Variants of an antibody Fv against a bacterial glycine cleavage system H protein

Target, the glycine cleavage system H protein: MDPAQLKYSASHEWVAVEGETATLGISAFAVKQLTDLVYIELPAVGTQIKTGEPFGEVESVKAVSDLYAPVDGEVLEVNESLQDNLGVLSDDSFGEGWMLKIKLQDPSQVDSLMGQEAYKQHCATG

Starting Fv: VH: QVQLVQSGAEVKKPGASVKVSCKASGYSITNVAMNWMRQAPGQGLEWMGWIKALYGPQTYADKFQGRVTFTLDTSISTAYMELSRLRSDDTAVYYCARGEEETGDRALVYWGQGTLVTVSS VL: DVVMTQSPLSLPVTLGQPASISCRSSQSLLRRGLPALLHWYLQKPGQSPQLLIYLVSNRFSGVPDRFSGSGSGTDFTLKISRVEAEDVGVYYCMQVHIGRYTFGQGTKLEIK

Co-folded model of the target and the binder:
Amino acid sequence: MDPAQLKYSASHEWVAVEGETATLGISAFAVKQLTDLVYIELPAVGTQIKTGEPFGEVESVKAVSDLYAPVDGEVLEVNESLQDNLGVLSDDSFGEGWMLKIKLQDPSQVDSLMGQEAYKQHCATG
Amino acid sequence: QVQLVQSGAEVKKPGASVKVSCKASGYSITNVAMNWMRQAPGQGLEWMGWIKALYGPQTYADKFQGRVTFTLDTSISTAYMELSRLRSDDTAVYYCARGEEETGDRALVYWGQGTLVTVSS
Amino acid sequence: DVVMTQSPLSLPVTLGQPASISCRSSQSLLRRGLPALLHWYLQKPGQSPQLLIYLVSNRFSGVPDRFSGSGSGTDFTLKISRVEAEDVGVYYCMQVHIGRYTFGQGTKLEIK
Repeated sequence: MDPAQLKYSASHEWVAVEGETATLGISAFAVKQLTDLVYIELPAVGTQIKTGEPFGEVESVKAVSDLYAPVDGEVLEVNESLQDNLGVLSDDSFGEGWMLKIKLQDPSQVDSLMGQEAYKQHCATG
Repeated sequence: QVQLVQSGAEVKKPGASVKVSCKASGYSITNVAMNWMRQAPGQGLEWMGWIKALYGPQTYADKFQGRVTFTLDTSISTAYMELSRLRSDDTAVYYCARGEEETGDRALVYWGQGTLVTVSS
Repeated sequence: DVVMTQSPLSLPVTLGQPASISCRSSQSLLRRGLPALLHWYLQKPGQSPQLLIYLVSNRFSGVPDRFSGSGSGTDFTLKISRVEAEDVGVYYCMQVHIGRYTFGQGTKLEIK
């Protein structure tokens, strides 16, 4: 996916919108900060996720980080291969590193997320 | 060593609000969640939610959604819990607690001394 | 949310005898290749809770070796090999799942 066409949250989740559905993941910046990933847990299909609440977690050898929902939605698909190949989160963060596909509850929520330039500024300031 | 010191006991009437403070000494409270629990007299521990400074995420237990607000003042290393529209069954000891900055086990290692909030007419 | 159910809720024990406390979760706490986020706390009379066991079986610093934890999946156990007077209080299990924390109801241990 083209990072320039994605939307981003302050906590580094990205959103790729396709009509009433969206694909979610975490950015290359977030993965670089986590270092050696050893665990991921994602919700089941049919789970409702809510903006600002944890929807899953990732763990490195040093830390556990929550994955925060950037928008409201219902989980349609989960990338089940990630549990067996966490390396794609770093190798292809915006492609094969996708985490969820969701049905958007309210597609207009995406408009309040950052575009790539605003997100780059967010990462540069900290 | 991290130490959590909470504000003193409060007596409130039904319908009022209470704001409990929890001051952390020793380290920044940026990337470790500050948890809030309560314990009604003779009852067990009940988790209310948490807040983090880093990126501002927070989670509330469903029971308290819409009545509780967590805030942080990182300049003085202090977390706050405000509970509104108090009822007599909100009478409890309120605790703040957090884990270690270095671990991902999320065990609650450091606990405040507790703040008794009494709600009576 | 995950519901944690402790048994028994009241535990009178003779000094020097073993004690065992059960904690059951409403859903599996298995984490692939990692211990469950399942912890035990002791609240002594008049005190704040204190961490006793973390990640199922690890004793926190300063906790005597008469305390041990075990279990997997939905069933977890705290054992005290020989109860001492200082062990009196309420024991809680706690789990964490995707940022949400749940305590068991508590088990009150008393010397009879």

The site was largely an acidic surface of strands and loops. Target Glu57, Glu59 and Asp66 lay alongside uncharged patches at Pro54 to Gly56 and at Ala63 and Val64, flanked by Tyr39 and Tyr68. Binder residues carry the prefix H: (heavy chain) or L: (light chain), target residues have none, and numbering is sequential along each chain. All structures and outcomes were computed rather than measured, so experiments might show different effects. Each variant was compared with the reference, the best design so far, initially the starting Fv.

When L:Ile98 was mutated to Tyr, predicted recognition of the target deteriorated sharply. The isoleucine, in CDR-L3, had rested against Pro54, Phe55 and Gly56, whereas the variant could not be placed reliably. A large ring with a polar tip may have fitted this patch poorly.

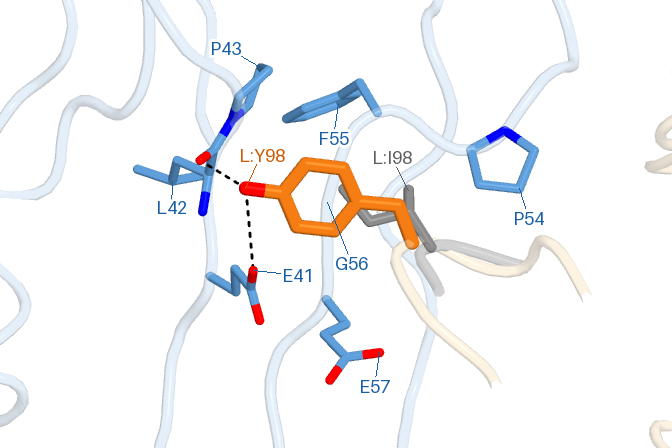
L:Ile98 (gray) to Tyr (orange), with target residues including Pro54, Phe55 and Gly56 in blue. Throughout, dashed lines are the polar contacts of just the one model drawn; a bond that most other predictions lack is treated as absent in the text.

Of the reference and the L:Leu34 to Arg variant, the better predicted binder was the variant. In CDR-L1, leucine had contacted only Tyr39. Arginine kept that contact, reached Val38 and formed a salt bridge with Glu59, suggesting that a long, positive side chain suited this boundary between aromatic and acidic residues. Elsewhere, H:Arg106 traded its Glu57 salt bridge for a hydrogen bond to the Val64 backbone. This variant became the reference.

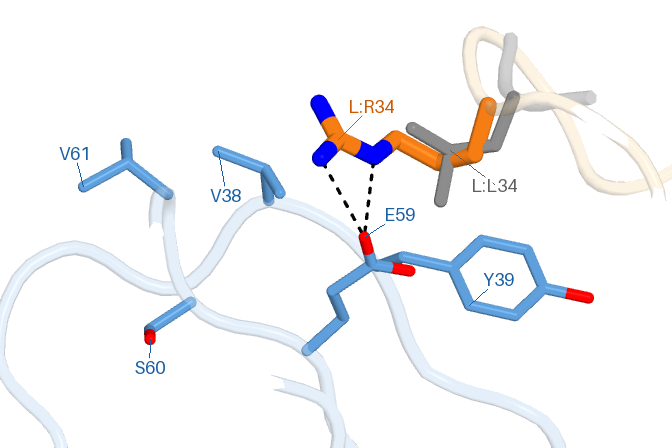
L:Leu34 to Arg, with target Val38, Tyr39 and Glu59.

With L:Arg31 to Ile and L:Ile98 to Tyr, the modelled complex seemed far more loosely bound. No dependable pose emerged. The mutations removed a CDR-L1 arginine that had lain against Tyr39 and paired with Glu57 and Glu59, but the tyrosine alone had already been very damaging, so the arginine's contribution remained unknown.

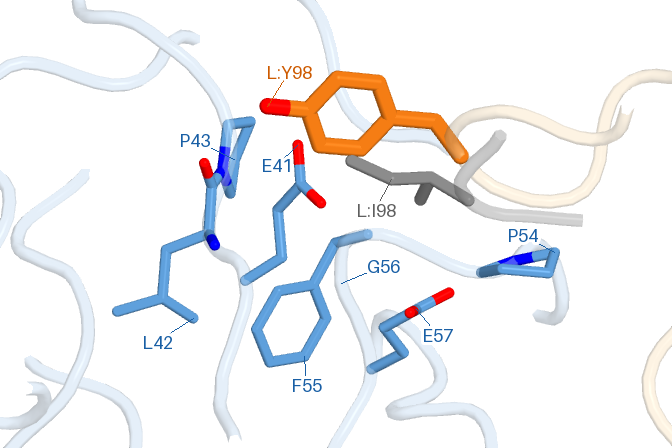
L:Ile98 to Tyr, with the variant laid onto the earlier pose beside target Glu41, Pro54 and Phe55.

On mutation of H:Gln58 to Ser, computed recognition fell steeply. This CDR-H2 residue had made a backbone-to-backbone hydrogen bond with Gly52, and the variant's placement was uncertain. Serine has the same backbone groups, so the contacts did not explain the loss.

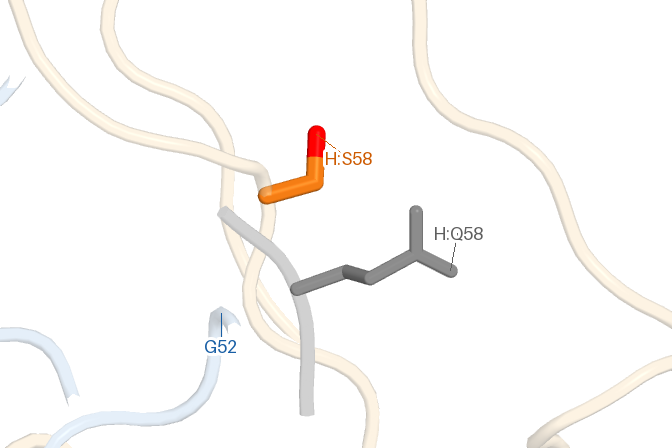
H:Gln58 to Ser, with target Gly52.

Between the reference and a variant combining L:Ile98 to Phe with L:Gly99 to Tyr, prediction favored the reference. Phenylalanine lay against Pro43, Thr47 and Phe55, while tyrosine took over the isoleucine's patch at Pro54 to Gly56 and hydrogen-bonded to the Gly56 backbone. H:Lys52 gained a salt bridge with Asp66, but H:Tyr55 lost its His12 hydrogen bond and H:Arg106 left Val64. The added bulk may have shifted the binder.

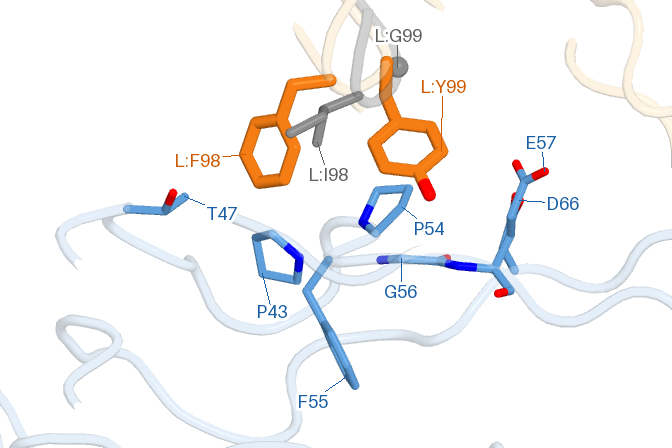
L:Ile98 to Phe and L:Gly99 to Tyr, with the old binder laid onto the new pose near target Pro43, Phe55 and Gly56.

With H:Arg106 to Tyr, the predicted complex appeared looser. This CDR-H3 position still contacted Val64, but its salt bridge with Asp66 became a hydrogen bond. A neutral hydroxyl was probably a poorer partner for the acidic surface.

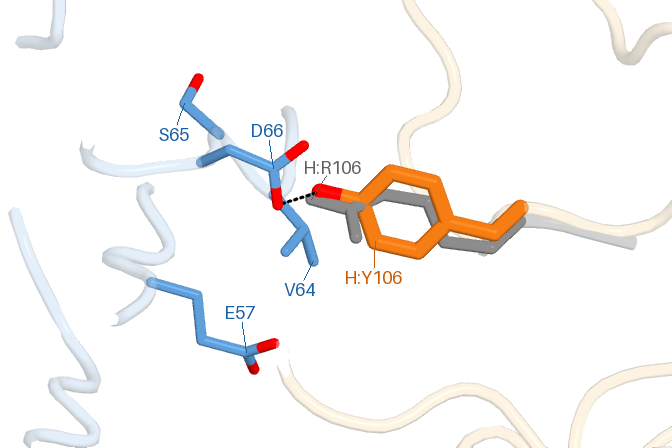
H:Arg106 to Tyr, with target Glu57, Val64 and Asp66.

When H:Thr59 was changed to His, modelled recognition deteriorated. Threonine, in CDR-H2, had only grazed Glu53 and Pro54, and histidine packed against both. The closer contact offered no explanation for the decline.

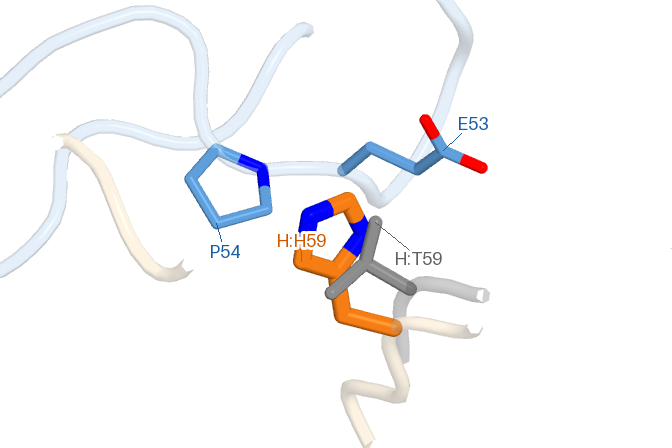
H:Thr59 to His, with target Glu53 and Pro54.

Of the reference and the L:Gly99 to Glu variant, the reference was by far the better predicted binder. Glycine had just brushed Pro54 and Asp66, and the variant had no well-defined position on the target. Repulsion from Asp66 was a plausible cause, since the earlier variant with bulkier but neutral tyrosine here had retained a pose.

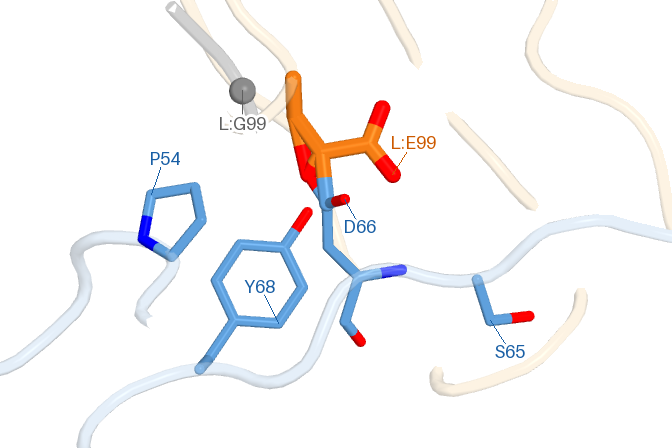
L:Gly99 to Glu, with target Pro54, Asp66 and Tyr68.

With H:Ala33 to Arg and H:Gly104 to Leu, the computed complex seemed more tightly bound. In CDR-H1, where alanine had made no lasting contact, arginine formed salt bridges with Glu57 and Asp66. In CDR-H3, where glycine had skimmed Val64, leucine covered Glu59, Lys62, Ala63 and Val64. Glu57 also exchanged L:Arg31 for H:Arg106 as a partner. Charge pairing, added packing or both could have helped, and both mutations were carried forward.

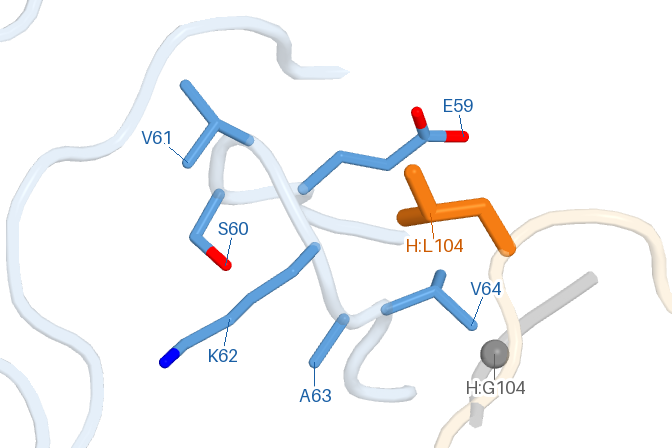
H:Gly104 to Leu, with target Glu59, Lys62, Ala63 and Val64.

When H:Arg33 to Ala was combined with L:Arg34 to Gln, predicted recognition deteriorated greatly. Alanine gave up the salt bridges with Glu57 and Asp66, and glutamine stayed against Tyr39 but lost the pairing with Glu59. Withdrawing positive charge from the acidic cluster was the likely cause, although the two effects were not separated.

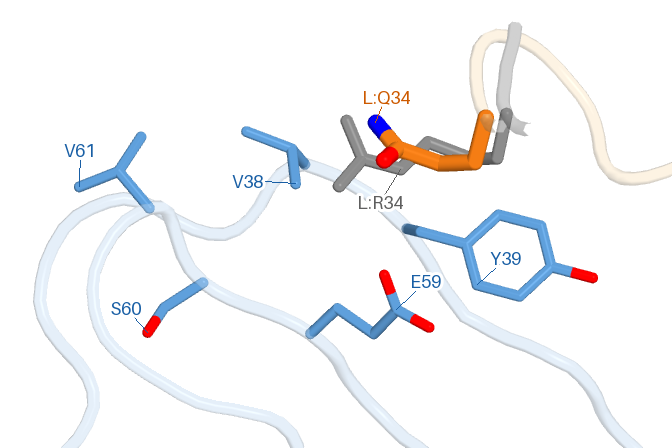
L:Arg34 to Gln, with target Val38, Tyr39 and Glu59.

Between the reference and the H:Pro57 to Lys variant, the stronger modelled binder was the variant. Lysine, in CDR-H2, preserved proline's contact with Tyr68 and added Gly52. It formed no salt bridge itself, but H:Lys52 now paired with Asp66, L:Arg100 paired with Glu53, and H:Tyr55 settled against His12. Replacing the rigid proline may have let the loop seat better. This variant became the reference.

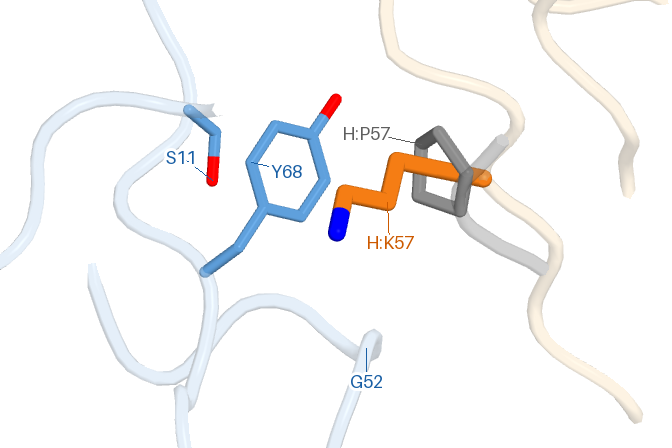
H:Pro57 to Lys, with target Ser11, Gly52 and Tyr68.

With H:Leu104 to Trp, the predicted complex seemed about as tightly bound as before. Tryptophan kept the contacts with Glu59, Lys62 and Ala63, reached Val64 and hydrogen-bonded to the Val61 backbone. Losses elsewhere, including the salt bridge from H:Arg106 to Glu59, may have offset these gains. Leucine was retained.

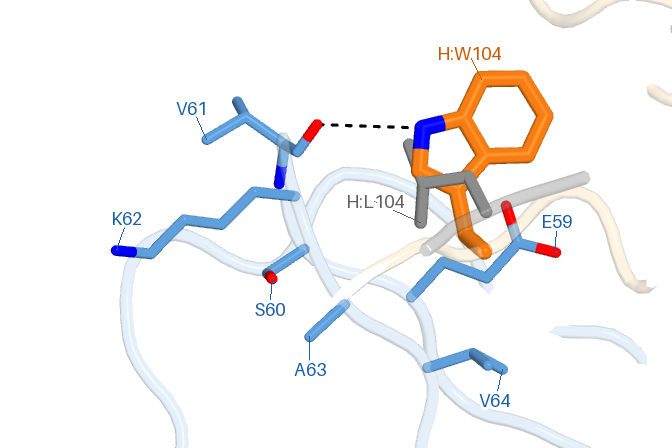
H:Leu104 to Trp, with target Glu59 through Val64.

On mutation of H:Arg33 to Lys, computed recognition continued essentially unaltered. Lysine paired with Asp66 but not Glu57, and H:Lys52 lost its own bridge to Asp66. A positive charge here apparently mattered more than the exact pairing. The reference kept arginine.

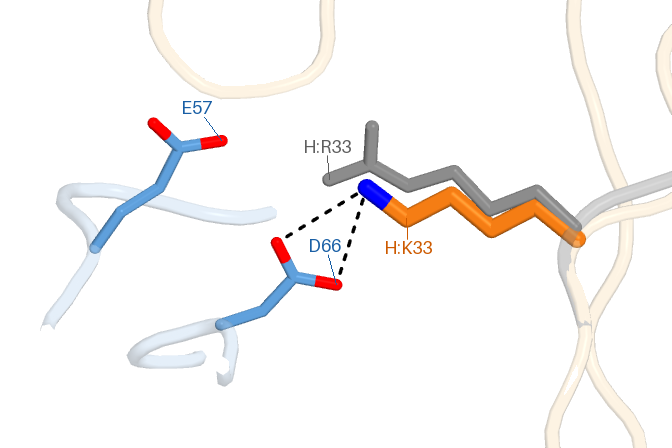
H:Arg33 to Lys, with target Glu57 and Asp66.

Of the reference and a variant carrying H:Tyr55 to Ser and H:Thr103 to Ser, the reference was expected to bind better. The CDR-H2 tyrosine had lain across Ala10, Ser11 and His12 and hydrogen-bonded to His12, whereas serine only grazed Tyr68. Position H:103, in CDR-H3, made little contact in either form. The missing ring was thus the likelier cause, though it was not tested alone.

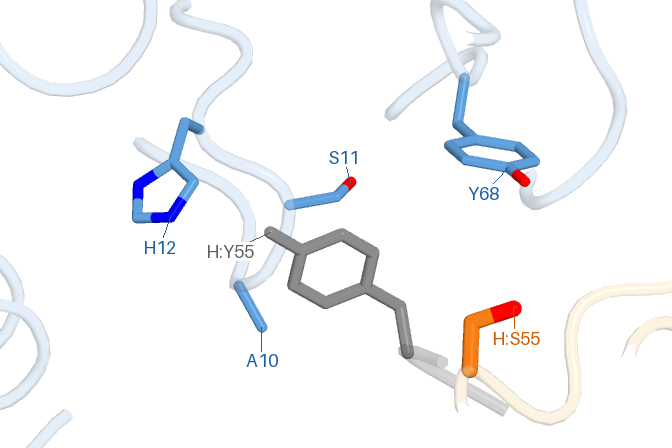
H:Tyr55 to Ser, with target Ala10, Ser11, His12 and Tyr68.

With H:Arg106 to Gly, the modelled complex seemed more loosely bound. In this reference, arginine had paired with Glu57 and Glu59 and leaned on Val64, while glycine made no persistent contact. H:Arg33 also lost Glu57, and H:Leu104 moved toward Ser65 and Asp66. As with tyrosine at this position, the result suggested a need for positive charge.

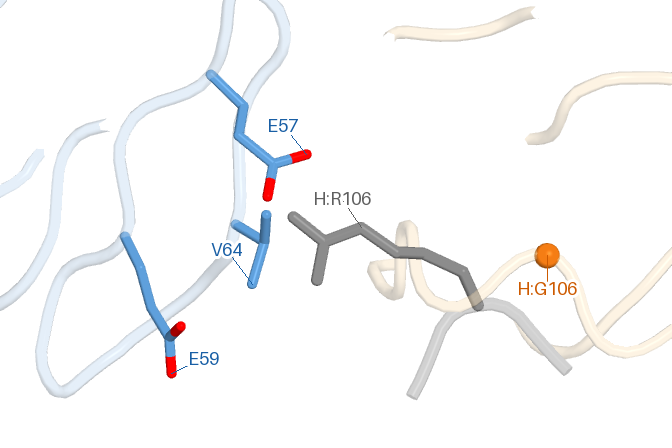
H:Arg106 to Gly, with target Glu57, Glu59 and Val64.

When H:Lys52 was mutated to Leu, predicted recognition declined. The CDR-H2 salt bridge with Asp66 gave way to a glancing contact with Tyr68. H:Arg106 switched from Glu59 to Asp66, and L:Arg31 replaced H:Arg33 at Glu57, but this rearrangement apparently did not make up for the missing charge.

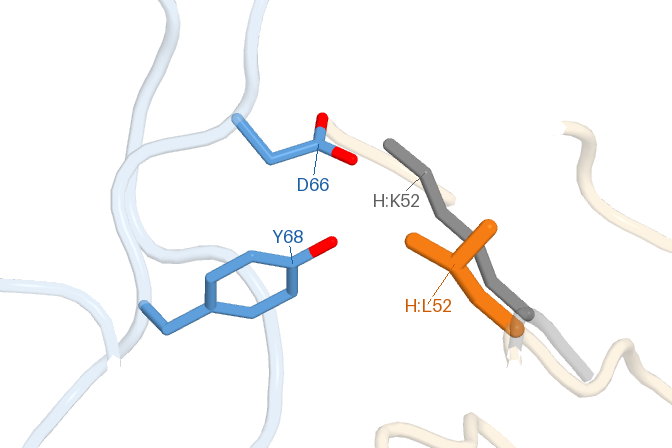
H:Lys52 to Leu, with target Asp66 and Tyr68.

The best design overall combined L:Leu34 to Arg, H:Ala33 to Arg, H:Gly104 to Leu and H:Pro57 to Lys. It was predicted to bind far better than the starting Fv, with a confidently modelled interface.

Its sequence was: VH: QVQLVQSGAEVKKPGASVKVSCKASGYSITNVRMNWMRQAPGQGLEWMGWIKALYGKQTYADKFQGRVTFTLDTSISTAYMELSRLRSDDTAVYYCARGEEETLDRALVYWGQGTLVTVSS VL: DVVMTQSPLSLPVTLGQPASISCRSSQSLLRRGRPALLHWYLQKPGQSPQLLIYLVSNRFSGVPDRFSGSGSGTDFTLKISRVEAEDVGVYYCMQVHIGRYTFGQGTKLEIK

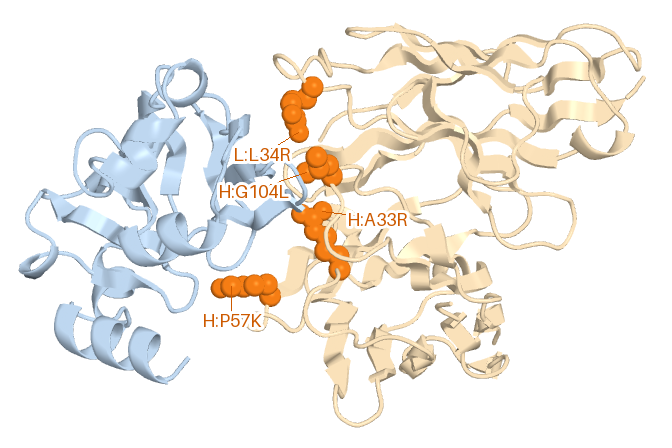
The whole final complex, with the target in pale blue, the binder in pale orange and side chains that differ from the start as orange spheres.

The predictions chiefly favored long, positive side chains facing Glu57, Glu59 and Asp66: arginine at L:34 and H:106, lysine at H:52, and either at H:33. L:Arg31 joined this network, while L:Arg32 and L:Arg100 paired with Asp84 and Glu53, respectively, although none was varied alone. Around these charges, the favored designs had isoleucine at L:98 against Pro54 to Gly56, tyrosine at H:55 against Ala10 to His12, leucine or tryptophan at H:104 over Lys62 and Ala63, and lysine rather than proline at H:57. The predictions disfavored neutral replacements at the acidic cluster, glutamate at L:99, the aromatic substitutions tried in CDR-L3, serine at H:58 and histidine at H:59. Extra contact alone did not ensure tighter predicted binding.